Antibody variants against a bacterial ferredoxin domain protein

The antibody Fv in this series covers two neighbouring patches on a bacterial (2Fe-2S) ferredoxin domain-containing protein. One is a helix lined with glutamate, lysine and glutamine, met mostly by the light chain. The other, under the heavy chain, is a helical stretch leading into a loop with an exposed leucine.

Target sequence: MDKTKLQENAAKLGIGKYSRHVLLCTGLTCCTEKEGLEAWEELKKQIKEQGLTSGDNACYRTKVGCLRLCESGPIATVYPEGIWYASMTKENIGALVESHLVNGKPLEDLVITKNPLPRDQASSKES

Starting heavy and light sequences: VH: QVQLVQSGAEVKKPGSSVKVSCKASGGSFSIHSFHWVRQAPGQGLEWIGRIFPLYGNTNYNQKFKGRATITADKSTSTAYMELSSLRSEDTAVYYCARVDYGGGLLLDYWGQGTLVTVSS VL: QIQLTQSPSSLSASVGDRVTITCSASSSIAYVYWYQQKPGKAPKAWIYYTGSLASGVPSRFSGSGSGTDYTLTISSLQPEDFATYYCQQNHRGLYTFGGGTKVEIK

Modelled complex:
């Protein structure tokens, strides 16, 4: 393993400089392969078109095989806000990018649940 | 399926305001951007601005900032565009259009247009 | 704000001709969208993501380009293709249209 070369490649990818991370499940348990891959391609195109590939509002995106919610997919999460979305079809990905990634406001109609990170000590003690 | 129906033609005097409505049916209103585009007689298309109705957040063409106000009423599925301090150059057909995210940021659905005539 | 310049502003061509319309951006953009508009009608969505045809658009239409230079091409012009064609882009939530290209059939 060449750790220095990996660190250089990570820096070229902007790892350490993005503000949000979108994880999109395209696995066969939550959606069809076609639905998942169409949503994934749309996410990539919209992030590029909206100017989110670099800069202060950069959004990183990762295609994942499973997020363990195996119903009403594609499933997506957006961190650090920790917003979990159902039904992230090609069309709903467009709405997600515009509302959440560009304007900073979750697409509440499709939110399943929220688990923001990090949690400070005061937040973790909620009763 | 998706239909956008605009309010009727208006004749206005210089210095006044106009508010055009766009009622949407056959789709989800709150999570799709609605755009306003105008076209003066014999001229090209000019983007005015857009709204995302869920939160009411807007973007405007700088040319119209301060004069145009775009709003949405989720309860009636209606978007509005108000243009103030009208002058003869504002005579145009005003269109509303909705994004269909399946085709990226394509303006796939258009209203029939509203003619606004500004004359003294 | 990004500006789009279309060329030519108008053209006249015969049925069967190959027609090319250009759209140049003032700075680099990711994608261009195209609309067809006939007199007295609202624009119709025509091409999205630079090269993908909207539903119902004949295969004689194509789009291409990258960076600042984009084209719409009609491989064999038909009588129903006379219209004005507009390019459009979105960059960071700000939309702009080109000035339009009017295509007339001789």
């Amino acid at each position: 393993m060449d750790k220095t070369k990996l660190q250089e490649n990570a820096a070229k990818l902007g790892i350490g400089k993005y503000s949000r991370h979108v994880l999109l499940c395209t696995g066969l348990t939550c959606c069809t392969e076609k639905e998942g891959l169409e949503a994934w391609e749309e996410l990539k195109k919209q992030i590029k078109e909206q100017g989110l590939t670099s800069g202060d509002n950069a959004c990183y995106r990762t295609k994942v095989g499973c997020l363990r919610l195996c119903e009403s997919g594609p499933i997506a999460t957006v961190y650090p806000e920790g917003i979990w979305y159902a039904s992230m079809t090609k069309e709903n990905i467009g709405a997600l990018v515009e509302s959440h990634l560009v304007n900073g406001k979750p697409l509440e109609d499709l939110v399943i649940t929220k688990n923001p990170l990090p949690r400070d000590q005061a937040s973790s003690k909620e009763s | 399926q998706v239909q956008l129906v605009q309010s009727g033609a208006e004749v206005k005097k210089p210095g006044s305001s106009v508010k055009v409505s766009c009622k949407a049916s056959g789709g989800s209103f709150s999570i799709h951007s609605f755009h306003w585009v105008r076209q003066a007689p014999g001229q090209g298309l000019e983007w005015i601005g857009r709204i995302f109705p869920l939160y009411g957040n807007t973007n405007y063409n700088q040319k119209f900032k301060g004069r145009a106000t775009i709003t949405a009423d989720k309860s009636t599925s209606t978007a509005y565009m108000e243009l103030s301090s009208l002058r003869s150059e504002d005579t145009a057909v005003y269109y509303c259009a909705r994004v269909d995210y399946g085709g990226g940021l394509l303006l796939d659905y258009w209203g029939q247009g509203t003619l606004v005539t500004v004359s003294s | 704000q990004i500006q789009l310049t279309q060329s030519p502003s108008s053209l006249s061509a015969s049925v069967g001709d190959r027609v090319t319309i250009t759209c140049s951006a003032s700075s680099s953009i990711a994608y261009v969208y195209w609309y067809q508009q006939k007199p007295g009608k609202a624009p119709k969505a025509w091409i999205y993501y630079t090269g993908s045809l909207a539903s119902g658009v004949p295969s004689r239409f194509s789009g291409s380009g990258s960076g600042t230079d984009y084209t719409l091409t009609i491989s064999s012009l038909q009588p129903e293709d006379f219209a004005t064609y507009y390019c459009q882009q979105n960059h960071r939530g700000l939309y702009t249209f080109g000035g339009g290209t009017k295509v007339e059939i001789k």

All structures and effects here come from computation, with nothing measured by experiment. Numbering is sequential along each chain. Binder residues are marked heavy or light, and the rest belong to the target. Each variant is compared with the parent sequence, the best design up to that point.

We begin with heavy G104->R, at a CDR-H3 glycine that just brushes E42 and Q46. Computed binding goes down sharply, and the variant cannot be placed reliably on the target. Arginine might seem a good partner for E42, but the loop probably needs glycine's small size or backbone freedom.

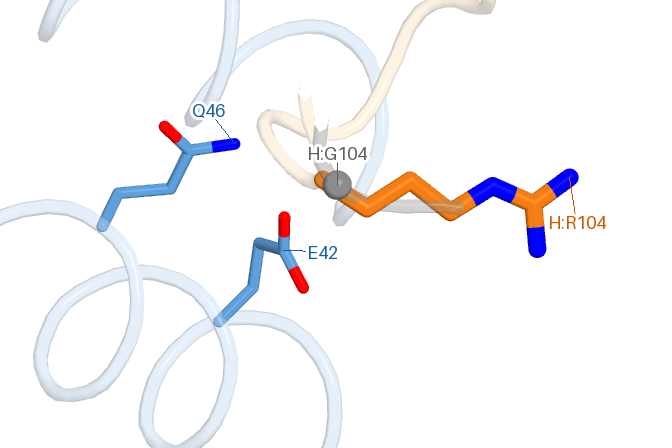
Heavy G104->R is overlaid on the parent sequence's pose near E42 and Q46, with the old side chain gray, the new one orange and target residues blue. The close-ups each come from a single predicted structure, whose polar contacts are dashed; the text goes by what most predictions agree on, which may be fewer bonds.

Light Y33->K and light Y49->Q replace two tyrosines. The first lies against E49 and hydrogen bonds to it, while the second bonds to E42 and rests on E42 and K45. Computed binding goes down, with no dependable pose to inspect. Flexible polar chains may be poor substitutes for rings that both pack and bond.

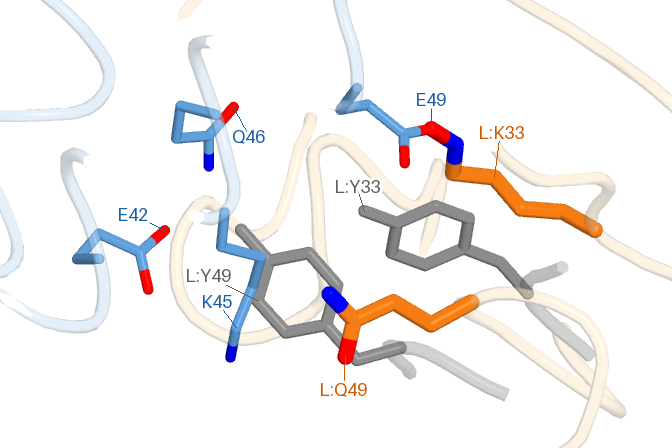
Light Y33->K and light Y49->Q are shown with E42, K45, Q46 and E49.

Light Y49->H changes only the tyrosine over E42 and K45. This lowers computed binding and leaves the pose uncertain. Histidine keeps a ring, but it may lack the reach of the tyrosine hydroxyl.

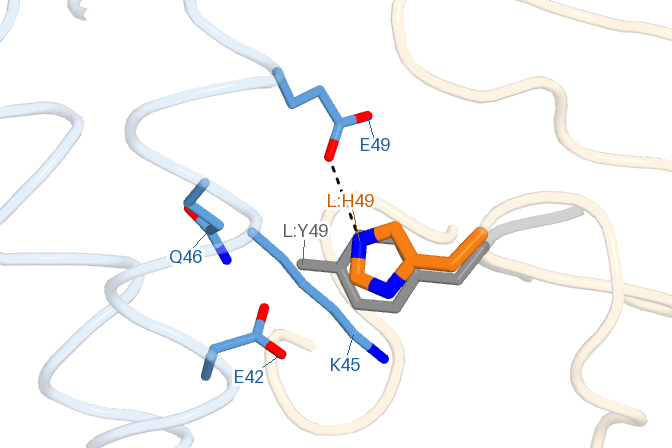
Light Y49->H is shown with E42, K45, Q46 and E49.

Heavy L105->M comes with light H91->L. The leucine sits against Q46 and E49, and the histidine grazes E49. Computed binding goes up, and both edits enter the parent sequence. The methionine lightly touches Q46, E49, Q50, G94 and E98, while light L91 skims E49 and G51. Elsewhere, heavy L54 eases off L107 and heavy G102 loses a backbone bond to K90. A flexible chain may fit better between the helices, but the contacts do not clearly explain the gain or say which edit supplies it.

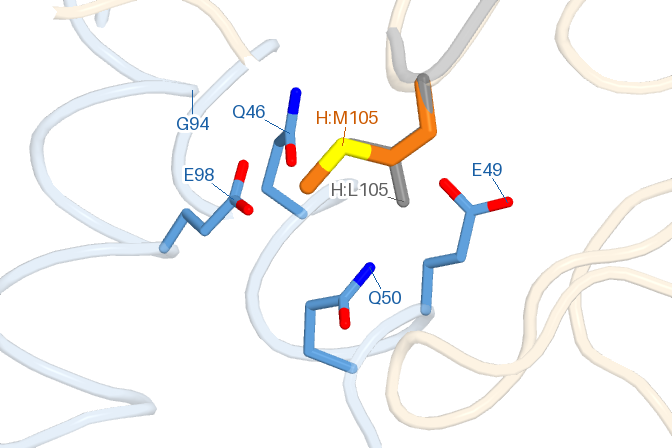
Heavy L105->M appears among Q46, E49, Q50, G94 and E98.

Heavy G103->R replaces a CDR-H3 glycine in faint contact with E42. Computed binding goes up by a large margin, and the edit is kept. The arginine still only grazes E42, although heavy M105 now settles against G94. Longer-range attraction to the acidic surface or a shift in loop shape could be responsible, since no salt bridge appears.

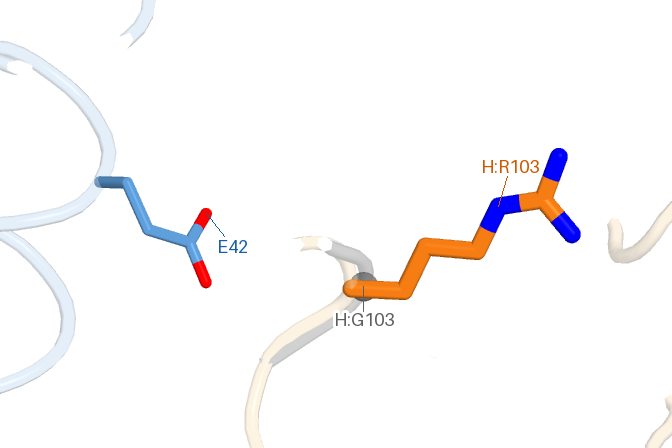
Heavy G103->R is drawn beside E42.

Light N90->Q lengthens a CDR-L3 amide that hydrogen bonds to E49 and Q50. Computed binding is essentially unchanged, so asparagine stays. Glutamine keeps both bonds, and changes elsewhere may cancel out: light R92 gains a bond to the Q50 backbone, for example, while heavy S33 loses one to E98.

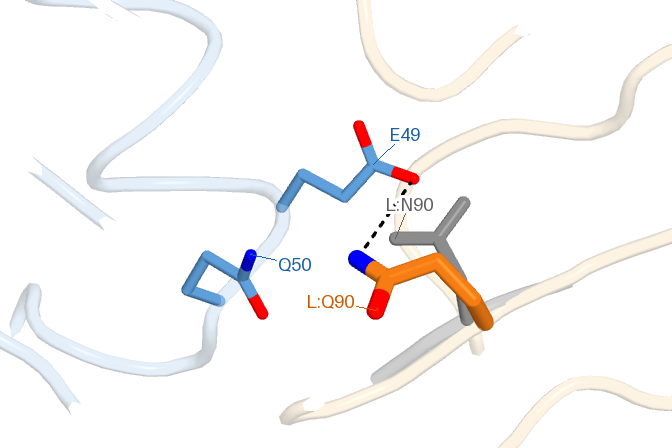
Light N90->Q is shown with E49 and Q50.

Heavy L54->F and heavy M105->Y put rings in place of a CDR-H2 leucine that skims L107 and the methionine lying on Q46 and G94. Computed binding goes down steeply. The phenylalanine reaches E108, and the tyrosine bonds to Q46 and lies along Q46, E49 and Q50, but light N90 loses its bond to Q50. The added bulk may disturb its neighbours even as it makes contacts.

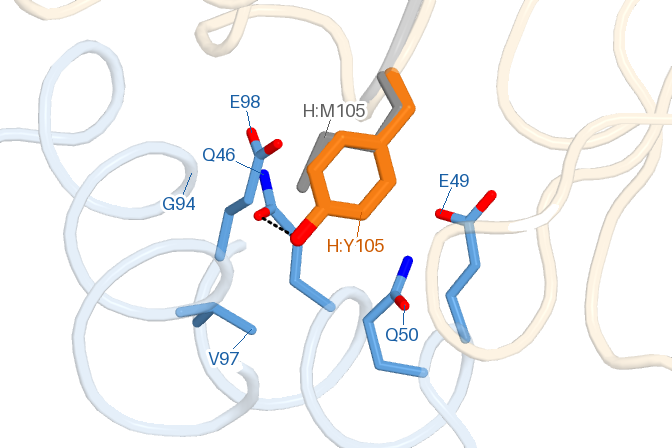
Heavy M105->Y appears among Q46, E49, Q50, G94, V97 and E98.

Another variant pairs heavy Y55->R with light N90->K. The tyrosine rests on K105 and bonds to the P106 backbone, and the asparagine bonds to E49 and Q50. The result is a large drop in computed binding. Arginine keeps the backbone bond but moves onto L107 and E108, while lysine forms a salt bridge with E49 and bonds to Q46. Heavy I31 leaves L107, and heavy S33 loses its bond to E98. The new charge pair apparently cannot repay the rearrangement.

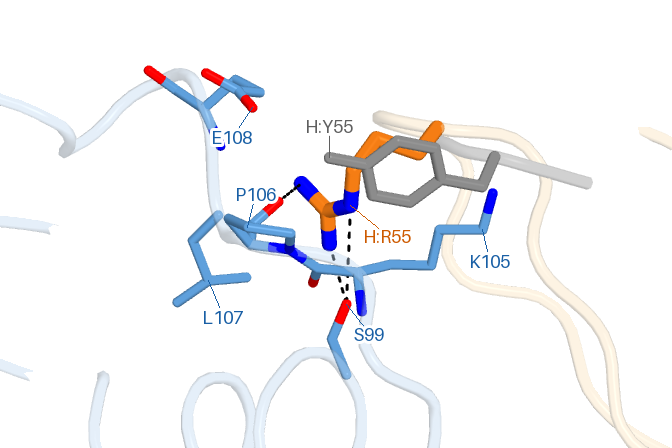
Heavy Y55->R is shown with S99, K105, P106, L107 and E108.

Heavy R50->Q and light L91->Q alter the arginine that forms a salt bridge with E98 and the leucine now lying against Q50. Computed binding goes down. Heavy Q50 hydrogen bonds to E98 and light Q91 to the E49 backbone, while heavy M105 loses its packing on Q46 and G94. Giving up the salt bridge is a plausible cost, though the two edits cannot be separated.

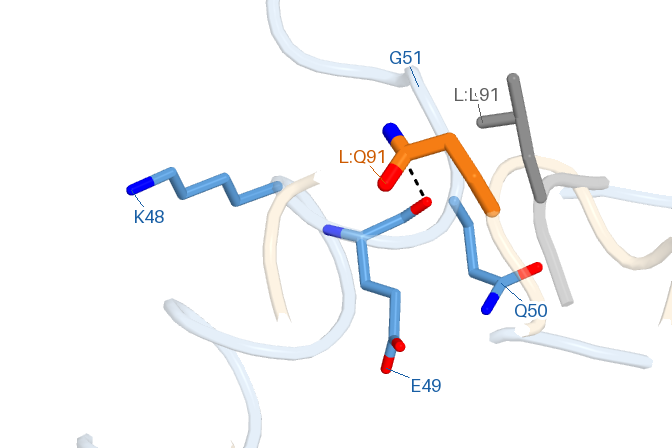
Light L91->Q is drawn with K48, E49, Q50 and G51.

Heavy M105->Y, on its own, replaces the methionine against Q46 and G94. Here computed binding goes down. The ring again bonds to Q46, and light Y49 loses its own bond to that residue, so the two may compete. The drop was larger with heavy L54->F included, suggesting that the phenylalanine adds a cost in that pairing.

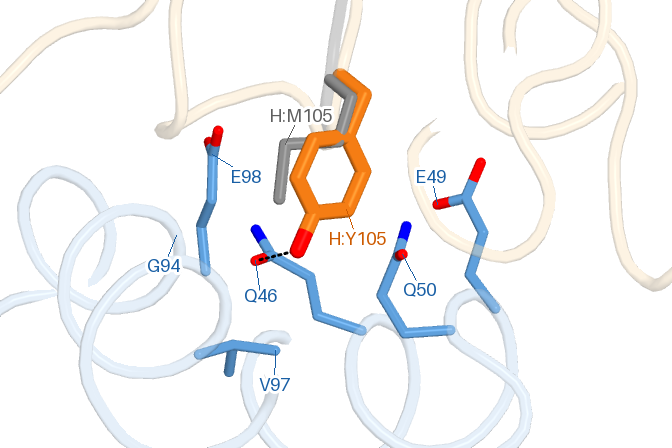
Heavy M105->Y is shown with Q46, E49, Q50, G94, V97 and E98.

Heavy I31->L and light Y31->V edit the first CDR of each chain, where the isoleucine contacts L107 and the tyrosine lies across K45 and E49. Computed binding goes far down, and no trustworthy pose emerges. Valine probably cannot cover those long side chains as a ring does, though leucine's different branching may also matter.

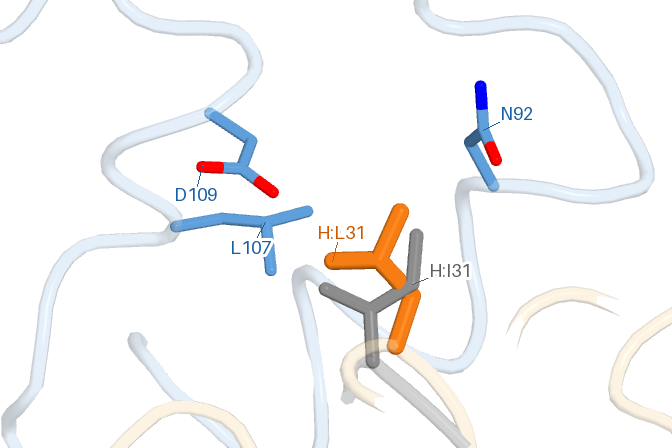
Heavy I31->L appears with N92, L107 and D109.

Heavy D108->G is combined with light N90->Q. The CDR-H3 aspartate has no lasting contact with the target, while the asparagine bonds to E49 and Q50. Computed binding goes up, and both edits are carried forward. Glutamine keeps those bonds, and light R92 gains a bond to the Q50 backbone and contact with V102. Since the glutamine edit alone was neutral, the gain likely comes from heavy D108->G or from the combination. Removing a negative charge may suit this glutamate-rich site, or glycine may relax the loop.

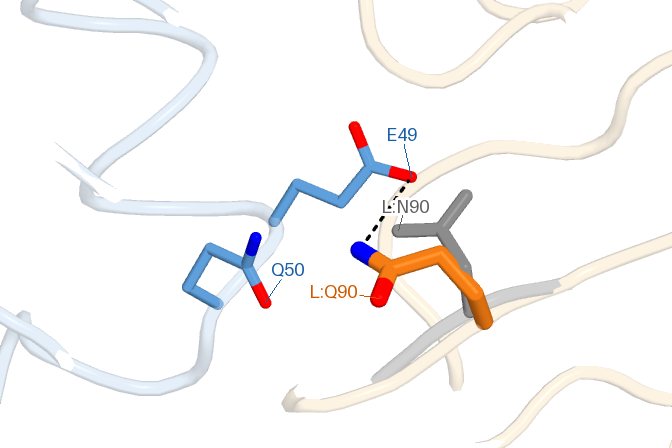
Light N90->Q is drawn beside E49 and Q50.

Heavy G102->H comes with light R92->N. The glycine brushes E42, K90 and E91, while the arginine bonds to the backbones of Q50 and G51 and leans on V102. Computed binding goes down heavily. The histidine gains bonds to K90 and E91, but the asparagine retains only the bond from its own backbone to Q50, and heavy G104 loses its backbone bond to E42. Lost arginine reach and a disturbed CDR-H3 are both plausible causes.

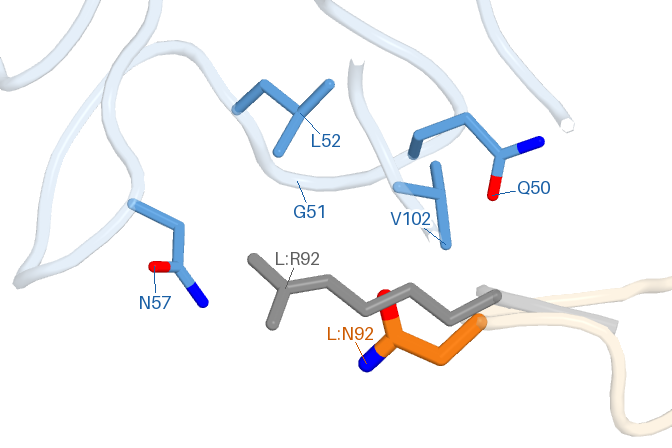
Light R92->N is shown with Q50, G51, L52, N57 and V102.

Light Y33->F removes just the hydroxyl from a tyrosine that touches and hydrogen bonds to E49. That sends computed binding sharply down. The ring still meets E49, but the bond is gone, as is the one from light Y49 to Q46. The hydroxyl appears important, probably because a carboxylate covered by the binder needs a polar partner.

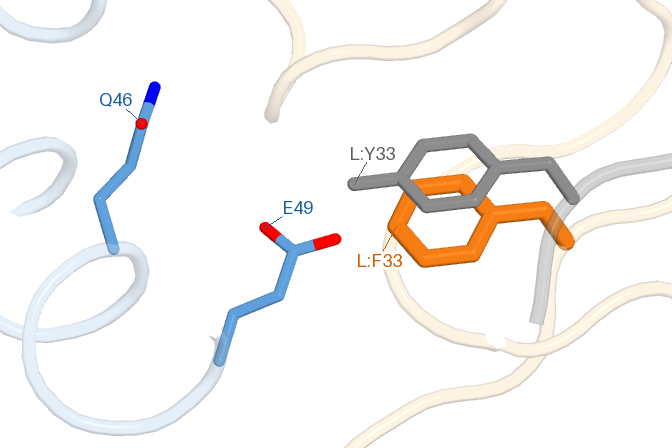
Light Y33->F appears beside Q46 and E49.

Heavy M105->Y and light Q90->N change the methionine, now against Q46 and E49, and the glutamine bonded to E49 and Q50. Computed binding goes down a long way. Tyrosine again bonds to Q46 while light Y49 lets go of it. The asparagine makes only a bond from its backbone to Q50, and light R92 loses its hold on V102 and the Q50 backbone. The shorter amide may compound the cost of the ring.

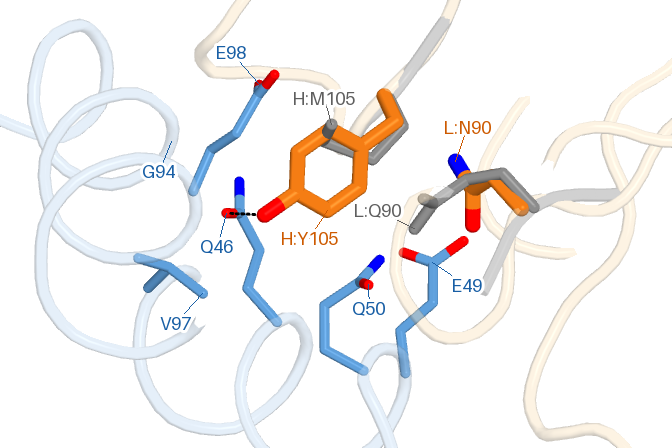
Heavy M105->Y and light Q90->N are drawn with Q46, E49, Q50, G94, V97 and E98.

Heavy L54->T and heavy G104->I replace the leucine grazing L107 and the glycine whose backbone bonds to E42. Computed binding goes down markedly, with no reliable pose. Threonine may contribute, but both variants that put a side chain at heavy position 104 fare badly, which suggests there is little room for one.

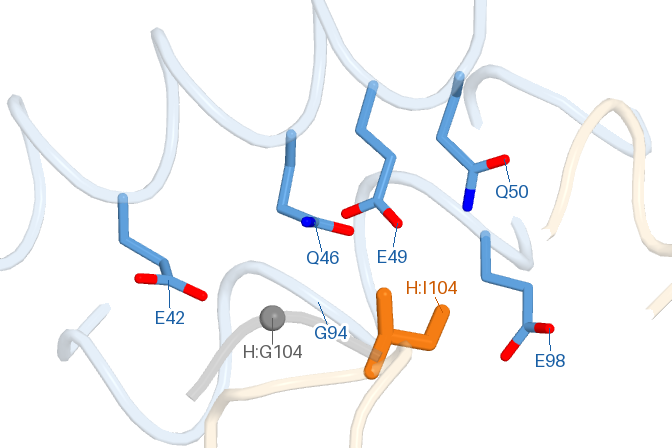
Heavy G104->I is overlaid on the parent sequence's pose among E42, Q46, E49, Q50, G94 and E98.

The best design overall carries heavy G103->R, heavy L105->M, heavy D108->G, light N90->Q and light H91->L. Its computed binding is far above that of the start, and its interface is predicted with confidence.

Final sequences: VH: QVQLVQSGAEVKKPGSSVKVSCKASGGSFSIHSFHWVRQAPGQGLEWIGRIFPLYGNTNYNQKFKGRATITADKSTSTAYMELSSLRSEDTAVYYCARVDYGRGMLLGYWGQGTLVTVSS VL: QIQLTQSPSSLSASVGDRVTITCSASSSIAYVYWYQQKPGKAPKAWIYYTGSLASGVPSRFSGSGSGTDYTLTISSLQPEDFATYYCQQQLRGLYTFGGGTKVEIK

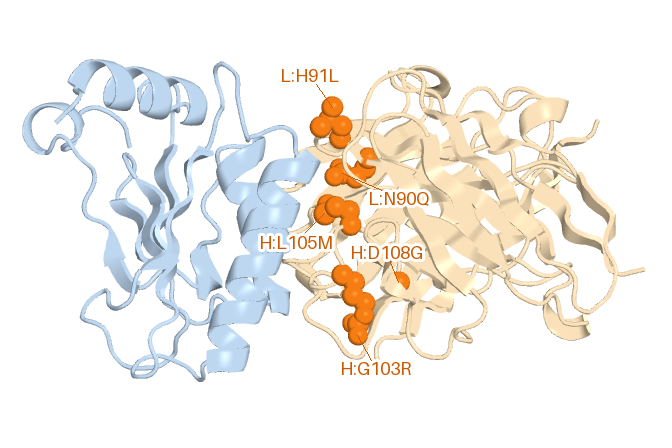
The whole final complex shows the target in pale blue and the binder in pale orange, with side chains that differ from the start as orange spheres.

Along the helix from E42 to Q50, the predictions favor tyrosines at light positions 31, 33 and 49, with the clearest evidence for the light Y33 hydroxyl bonded to E49. Beside them, they favor an amide at light 90, glutamine in the best design, with leucine at light 91 and a long arginine at light 92 reaching the backbone at the helix end. On the other patch, the best model surrounds E98 with a salt bridge from heavy R50 and hydrogen bonds from heavy S33 and heavy Y101, while heavy I31, heavy F52 and heavy Y55 cover the loop from K105 to L107.

In CDR-H3, the predictions favor arginine at heavy 103, a flexible methionine at heavy 105, and glycine at heavy 104 and, less certainly, at heavy 102 and 108. They argue against bulk at heavy 104, tyrosine at heavy 105, and trading away the light chain tyrosines or the E98 salt bridge. On this surface, an added contact tends not to raise predicted binding when it displaces hydrogen bonds already in place.